The binder covers a mostly helical surface of 1-deoxy-D-xylulose 5-phosphate synthase from Lactobacillales, where hydrophobic side chains lie among polar and charged ones and loops run alongside. The binder is a nanobody, numbered sequentially along its chain, as is the target. All structures and binding effects described here come from computation, not from measurement.

Target sequence, possibly a single domain of the enzyme: MTQKGSKVAIFGLGNFYALAEEVAKELADKHGITATIVNPKFITGLDEELLDSLAVEHQLVVTLEDGVLEGGYGQMVASYLGDHDLKVQNYGVEKAFHDRYNAQELLAENGISVENIVNNILKNVD

Starting nanobody: QVQLQESGGGLVQAGGSLRLSCAASGNISSLGLMGWYRQAPGKEREFVAAIWGDGSTSYADSVKGRFTISRDNAKNTVYLQMNSLKPEDTAVYYCASLFYNYWGQGTQVTVSS

A model of the two together, with the target as the first chain:
Amino acid sequence: MTQKGSKVAIFGLGNFYALAEEVAKELADKHGITATIVNPKFITGLDEELLDSLAVEHQLVVTLEDGVLEGGYGQMVASYLGDHDLKVQNYGVEKAFHDRYNAQELLAENGISVENIVNNILKNVD
Amino acid sequence: QVQLQESGGGLVQAGGSLRLSCAASGNISSLGLMGWYRQAPGKEREFVAAIWGDGSTSYADSVKGRFTISRDNAKNTVYLQMNSLKPEDTAVYYCASLFYNYWGQGTQVTVSS
Repeated sequence: MTQKGSKVAIFGLGNFYALAEEVAKELADKHGITATIVNPKFITGLDEELLDSLAVEHQLVVTLEDGVLEGGYGQMVASYLGDHDLKVQNYGVEKAFHDRYNAQELLAENGISVENIVNNILKNVD
Repeated sequence: QVQLQESGGGLVQAGGSLRLSCAASGNISSLGLMGWYRQAPGKEREFVAAIWGDGSTSYADSVKGRFTISRDNAKNTVYLQMNSLKPEDTAVYYCASLFYNYWGQGTQVTVSS
């Protein structure tokens, strides 16, 4: 956990940790929300103690990963939290097409921008 | 607000080189995923190069081996080194912060034969 906050916890994996920081900064600067930020770069599985602890002060978990969503970290988090009173939003990209793809189009097709992610967070927290 | 300012464009003869710079300023904590795009008159904007936060890069096929994207995080600046320039490289070149979908004003590159 690189920052402790409330309402939303943002897990930034790999290259998308920078995206997690930018989303958190926008939430703080424009919306008065101090998000929890997690970089699970050394985790081979779920940190269940951390995830359980989030339910106390948080309403939403967001995962940002630079890989496909199917079978990825975000789906494992959503599965673990399935009986918790926490919402989960997962963002990722289709890795099979990255070598020749216009990065702007790839991000847009997957709803990945600071503005869109912040808007989706705001719809799901008080 | 994030601001991106390109510089380094100009007129150059075919076979020559230019280095473009993109300075980011404003309320930004890191550069994240940055890219260079270009648009020739009457054409759609096309991808040129991108650089990820970990330093990994991708290039359009038309520029591979001739162009190099790099970053200096301490200066919040991204560069495009363009070598072996061709007339078809003539375009306005735009820098973009792709996580924000925010774009610079562009810098003109003109390659004469």

Edits are always in the nanobody. Each variant is made from, and compared with, the reference: the best design so far, initially the starting one.

Problem. In CDR1, S29 hydrogen-bonds to target E22, and in CDR3, L98 rests against target Q104. What does S29->Y + L98->V do?

Solution. The variant ranks worse and has no reliable pose. Tyrosine may be too bulky to replace the serine bond, or valine too short to reach target Q104.

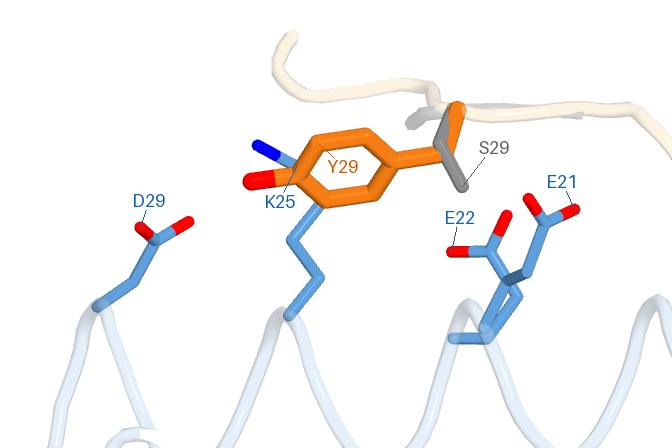
S29->Y overlaid on the reference pose near target E22 and K25, with the old side chain gray, the new one orange and the target blue. Throughout, dashed lines are the polar contacts of just the one model drawn; the text counts only contacts that most of the models share.

Problem. D54 in CDR2 hydrogen-bonds to target N15. F99 in CDR3 nestles among target F16, A18, L19 and L107, its backbone bonded to target V114. How does D54->E + F99->N fare?

Solution. Predicted binding is far weaker, and the binder's placement becomes uncertain. A small polar amide plausibly suits this hydrophobic pocket poorly, though the longer acid may contribute.

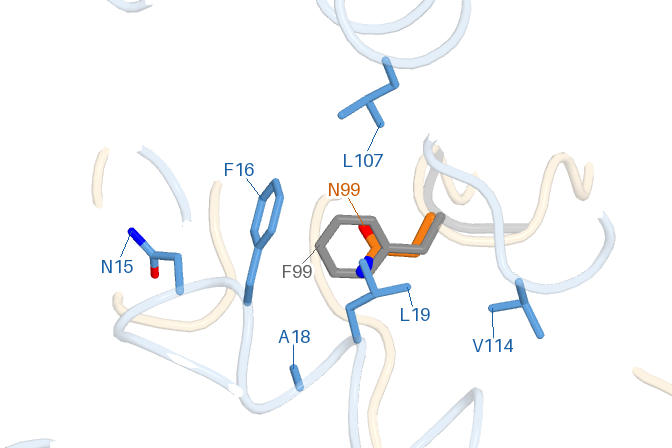
F99->N overlaid on the reference pose, with target F16, L19 and L107.

Problem. L98 lies against target Q104, while its CDR3 neighbour Y100 hydrogen-bonds to target E22 and leans on target V114. What follows from L98->F + Y100->D?

Solution. This is a poorer predicted binder, without a dependable pose. Aspartate could be repelled by target E22, and phenylalanine could crowd the leucine's site.

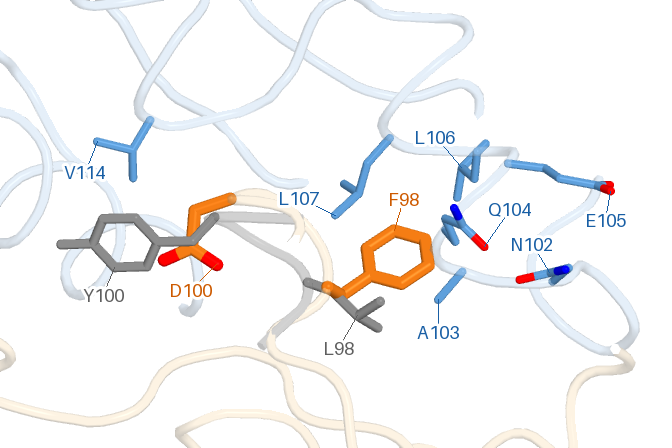
L98->F + Y100->D overlaid on the reference pose, with target Q104, L107 and V114.

Problem. Neither L31 in CDR1 nor S58 in CDR2 touches the target steadily. What comes of L31->K + S58->N?

Solution. The variant ranks better and becomes the reference. N58 hydrogen-bonds to the backbone of target Y101, and K31 grazes target A18. Binder F99 now meets target E22, while binder Y100 loses its bond there. The amide's reach may help, as may lysine near an acidic helix, but their shares are unknown.

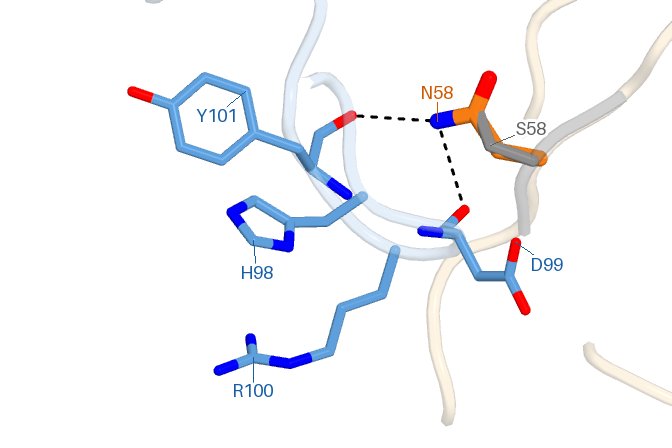
S58->N beside target D99, R100 and Y101.

Problem. D54 bonds to target N15 through both side chain and backbone, and N58 bonds to the backbone of target Y101. What is the effect of D54->T + N58->H?

Solution. The modelled interaction gets weaker. T54 keeps a side-chain bond to target N15 but not the backbone one, and H58 merely rests on target Y101. The lost hydrogen bonds are a likely cost.

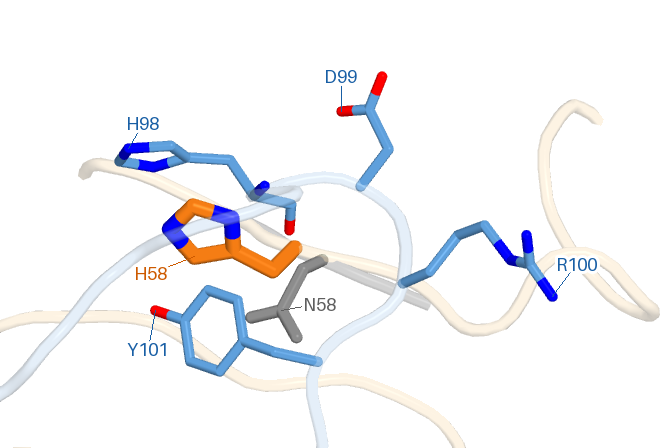
N58->H beside target R100 and Y101.

Problem. With D54 holding target N15 and L98 against target Q104, what does D54->N + L98->T do?

Solution. It ranks far worse, and no trustworthy pose emerges. Asparagine keeps aspartate's shape without its charge, while threonine is shorter and more polar than leucine. Either difference could matter.

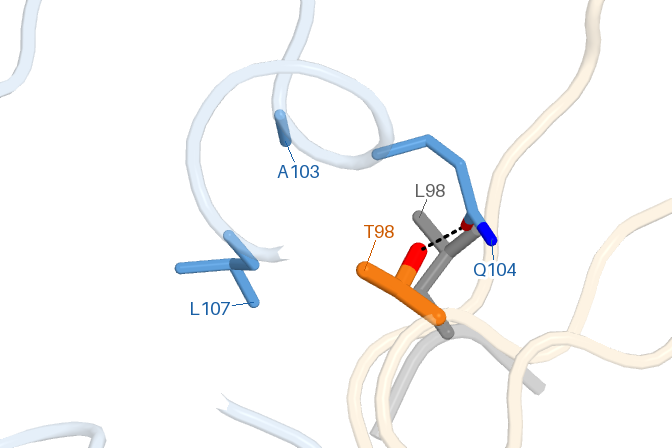
L98->T near target A103, Q104 and L107.

Problem. In CDR2, G53 only brushes target N15, the residue to which D54 bonds. How does G53->Q + D54->E compare?

Solution. Predicted binding is weaker. Q53 does reach target N15 and A18 and bonds to the backbone of target Y17 and A18. E54 lies against target G14 and N15, keeping the backbone bond but losing the side-chain one. The added contacts may not repay that loss, or the loop may need glycine's flexibility.

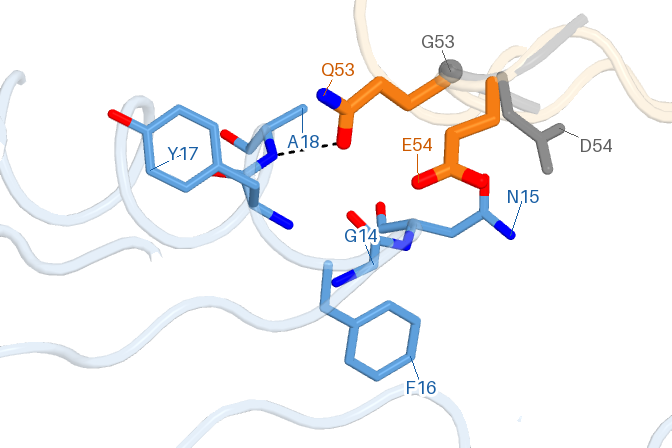
G53->Q + D54->E along target G14 to A18.

Problem. L33 in CDR1 lightly touches target A103 and L107, and N58 bonds to the backbone of target Y101. What happens with L33->M + N58->R?

Solution. The pair is predicted to destabilize the complex greatly and leaves the pose unresolved. Arginine may be too long for the asparagine's bond and brings positive charge near target R100, but methionine cannot be cleared.

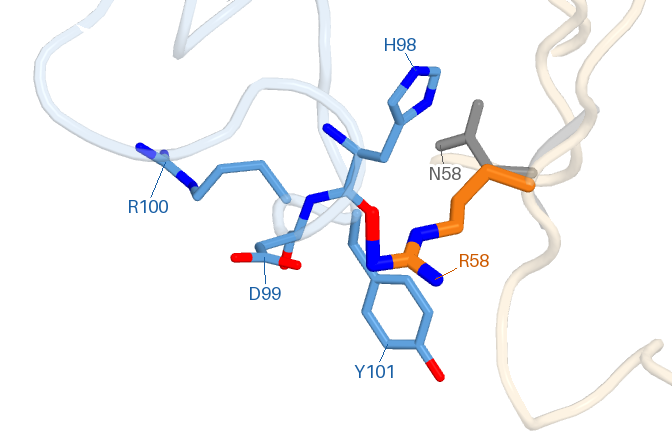
N58->R near target D99, R100 and Y101.

Problem. L33 skims target A103 and L107, while Y59 in CDR2 bonds backbone to backbone with target D99. What does L33->F + Y59->R bring?

Solution. The result is a far poorer predicted binder. F33 sits more fully against target A103 and L107, but R59 scarcely meets target D99 and the backbone bond is gone. Since that bond needs no particular side chain, its loss suggests a shift of the binder, which either edit could cause.

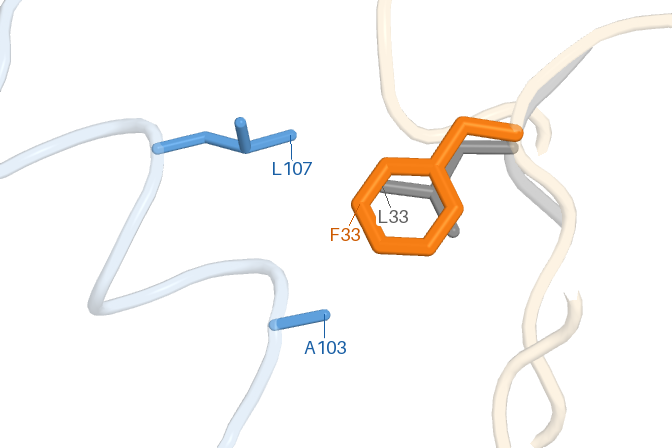
L33->F beside target A103 and L107.

Problem. G53 grazes target N15, and N58 bonds to the backbone of target Y101. Where does G53->S + N58->L rank?

Solution. It ranks worse. S53 gains hydrogen bonds to target N15, but L58, whose side chain can form none, has no lasting contact. Losing the link to the target loop may outweigh the gain.

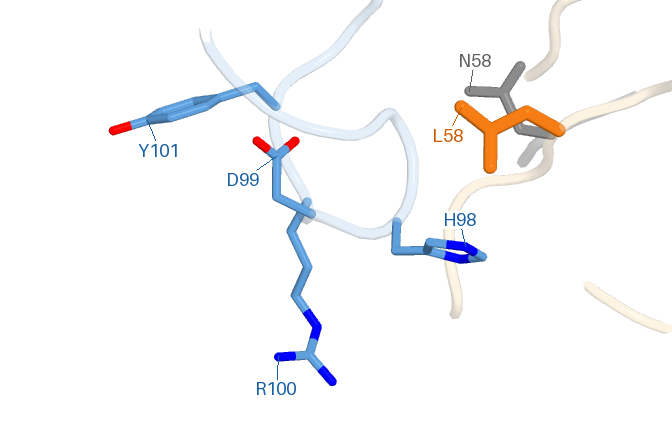
N58->L near target R100 and Y101.

Problem. W52 in CDR2 covers target N15, F16 and F97, and L98 meets target Q104. What is expected of W52->M + L98->H?

Solution. The modelled interaction gets far weaker, with no settled pose. Methionine probably cannot replace the broad indole face, and histidine puts a polar ring where leucine fitted.

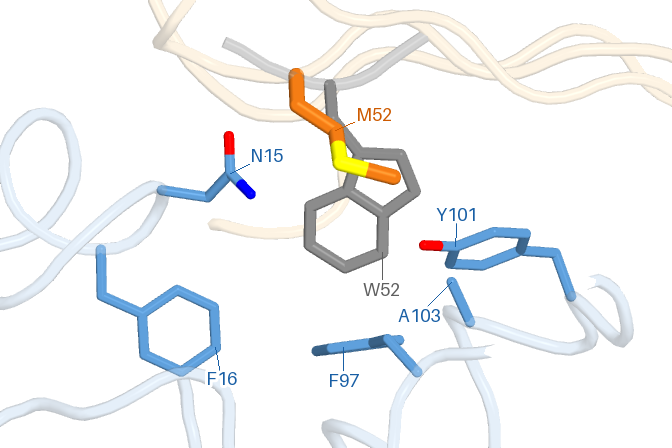
W52->M with target N15, F16 and F97.

Problem. G53 sits at the edge of target N15, while F99 contacts target F16, L19, E22, L107 and V114. How does G53->W + F99->L do?

Solution. It ranks far worse and cannot be placed with confidence. Leucine is hydrophobic but may underfill the pocket, and tryptophan may not fit where glycine stood.

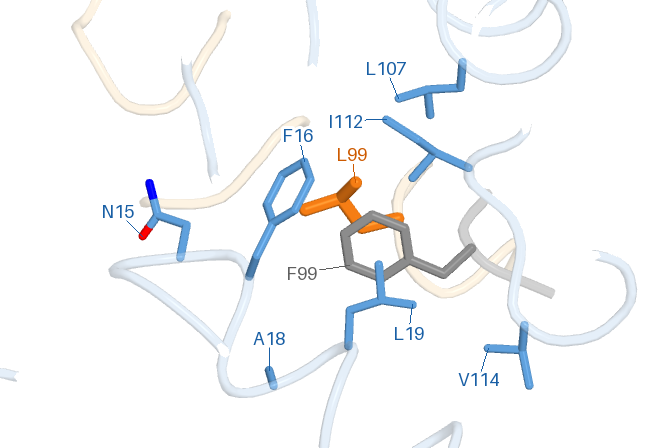
F99->L among target F16, L19, L107 and V114.

Problem. W52 lies over target N15, F16 and F97, and Y59 shares a backbone bond with target D99. What results from W52->D + Y59->E?

Solution. Predicted binding is far weaker, and the pose is again uncertain. Aspartate puts a charge against aromatic rings, while glutamate comes near the acidic target D99. Both are plausibly unfavourable.

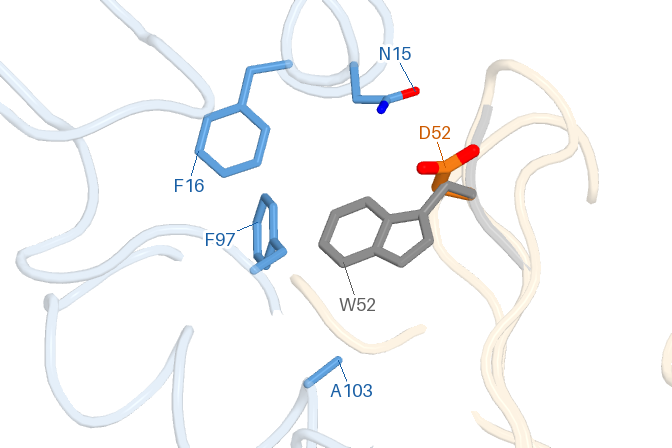
W52->D overlaid on the reference pose, with target N15, F16 and F97.

Problem. F99 occupies the pocket of target F16, L19 and L107, and Y100 rests on target E22 and V114. What does F99->Y + Y100->R change?

Solution. The pair is predicted to stabilize the complex, and this variant becomes the reference. Y99 keeps the pocket contacts and adds a hydrogen bond to the backbone of target N15. Binder R100 still touches target V114, bonds to the backbone of target E22 and forms salt bridges with target E22 and E26. Each edit appears to add a polar partner while preserving packing, so neither earns sole credit.

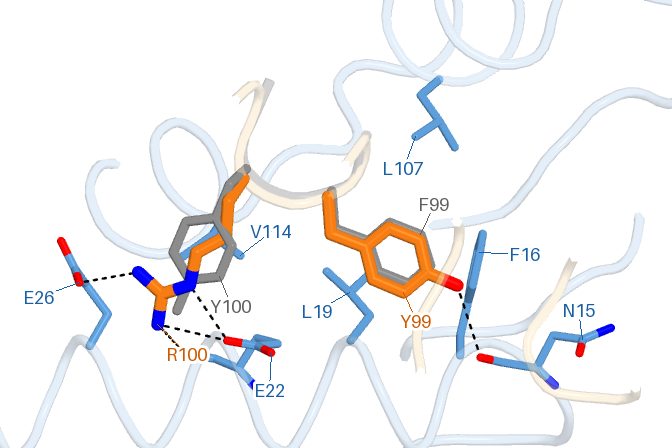
F99->Y + Y100->R with target N15, F16, L19, E22 and E26.

Problem. G32 in CDR1 just reaches target A18, and binder R100 pairs with target E22 and E26. How does G32->S + R100->H fare?

Solution. It is a better predicted binder and takes over as the reference. The salt bridges go, but S32 and H100 both hydrogen-bond to target E22, and H100 stays against target V114. Binder N27 and S29 also gain bonds involving backbone at target E22. This network may be worth more than exposed salt bridges, for which water competes.

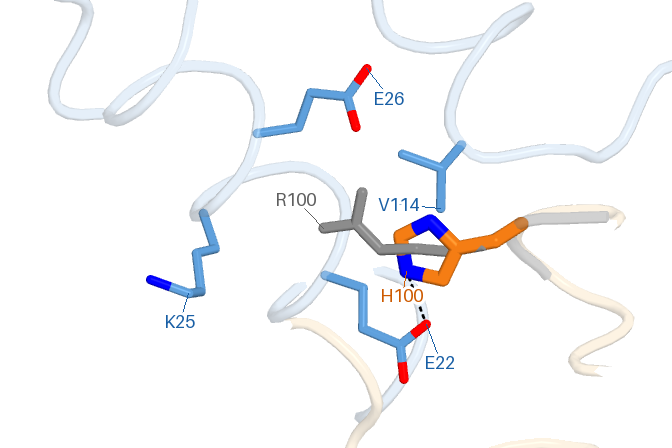
R100->H near target E22, E26 and V114.

Problem. N27 in CDR1 bonds to the backbone of target E22 and touches target K25. Y99 fills the pocket and bonds to the backbone of target N15. What does N27->W + Y99->A do?

Solution. The modelled interaction gets much weaker. W27 spreads over target E21, E22 and K25 without the hydrogen bond, and binder H100 loses its bond to target E22. A99 retains only the backbone link to target V114. The emptied pocket is probably a major cost.

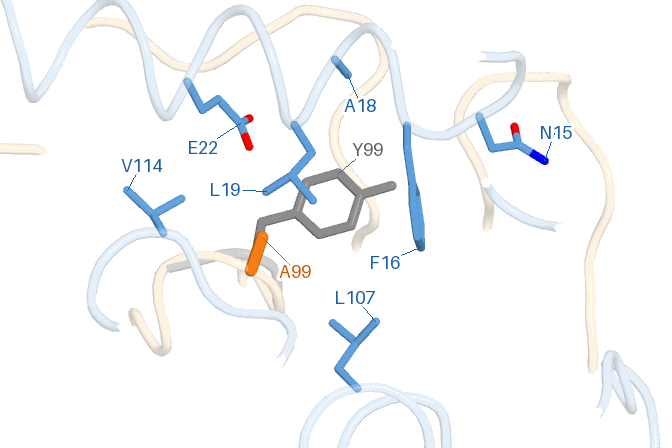
Y99->A among target N15, F16, L19 and L107.

Problem. K31 brushes target A18, and the hydroxyl of Y99 reaches the backbone of target N15. What follows when K31->L + Y99->F restores both starting residues?

Solution. The variant ranks far worse. L31 makes no steady contact, and F99 stays in the pocket but lacks the bond to target N15. Binder N27 shifts from target E22 to bonds with target K25 and D29. The hydroxyl may help seat the binder, though the lysine's loss could also count.

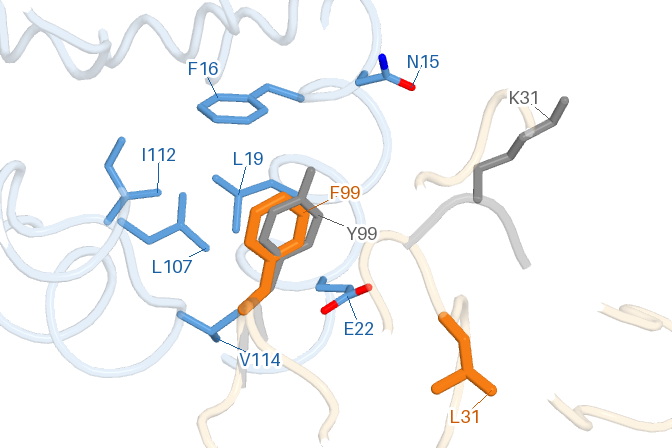
K31->L + Y99->F, with target N15, F16, L19 and E22.

Problem. In this reference, D54 bonds to target N15 and forms a salt bridge with target K95, while Y99 bonds to the backbone of target N15. What about D54->Q + Y99->F?

Solution. Predicted binding is far weaker. Q54 keeps the backbone bond but loses the side-chain bond and salt bridge. F99 again lacks tyrosine's bond, and binder N27 and S29 lose their bonds to target E22. The repeated pattern points toward the hydroxyl, although Y99->F is never tested alone.

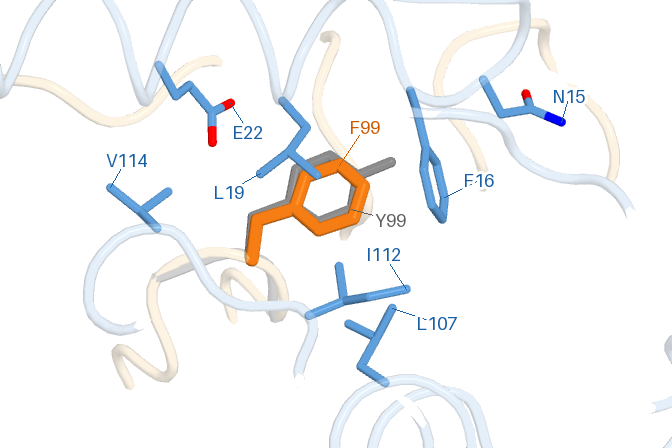
Y99->F with target N15, F16, L19 and L107.

Problem. N27 bonds to the backbone of target E22 and touches target K25, while N58 now only grazes target Y101. How does N27->K + N58->I compare?

Solution. This is a poorer predicted binder. K27 touches only target K25, a like charge. I58 settles against target R100 and Y101, and binder Y37 no longer rests on target Q104. The lost bond and charge repulsion may outweigh the added packing.

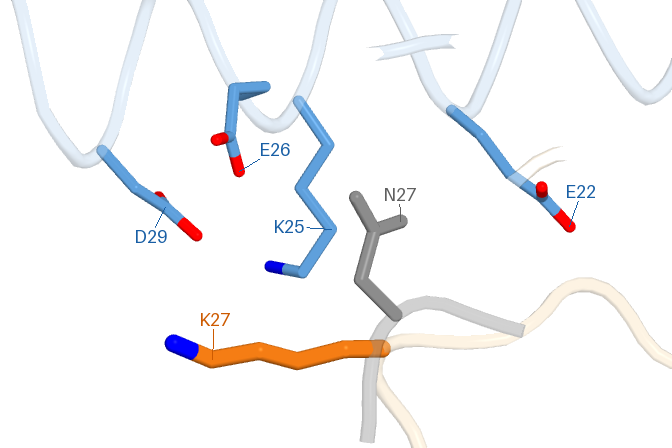
N27->K near target E22, K25, E26 and D29.

The best design overall carries L31->K + G32->S + S58->N + F99->Y + Y100->H. It ranks far better than the start, and its interface is predicted with confidence.

Final nanobody: QVQLQESGGGLVQAGGSLRLSCAASGNISSKSLMGWYRQAPGKEREFVAAIWGDGSTNYADSVKGRFTISRDNAKNTVYLQMNSLKPEDTAVYYCASLYHNYWGQGTQVTVSS

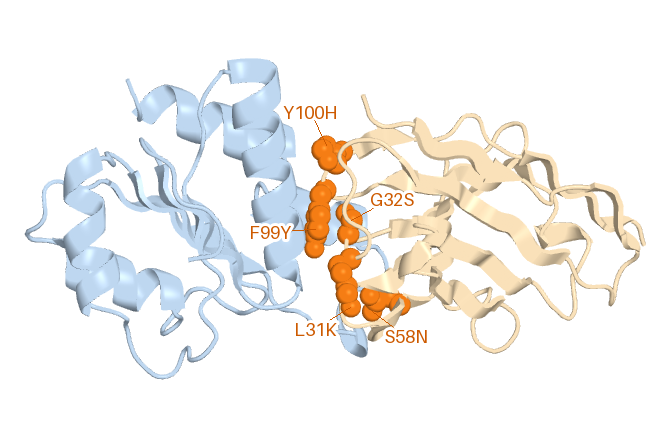
The final complex, with the target pale blue, the binder pale orange and side chains that differ from the start as orange spheres.

Because edits come in pairs, preferences at single positions remain inferences. The predictions favor an aromatic ring at binder position 99 in the pocket of target F16, A18, L19 and L107, preferably tyrosine, which also bonds to the backbone of target N15. Around target N15 they favor the broad W52, the small G53 and the short, acidic D54, which can also reach target K95. Around target E22 they favor hydrogen-bonding partners: binder N27, S29, S32 and H100.

At target N102 to L107, the favored design keeps binder L33 and L98, along with framework Y37, F47 and W103, which are never edited. Binder K31, N58 and Y59 are also favored, though contacts explain this less well. The predictions argue against shrinking binder position 52 or 99, replacing D54 or L98, bringing acids near the target's acids, and trading hydrogen bonds for extra bulk.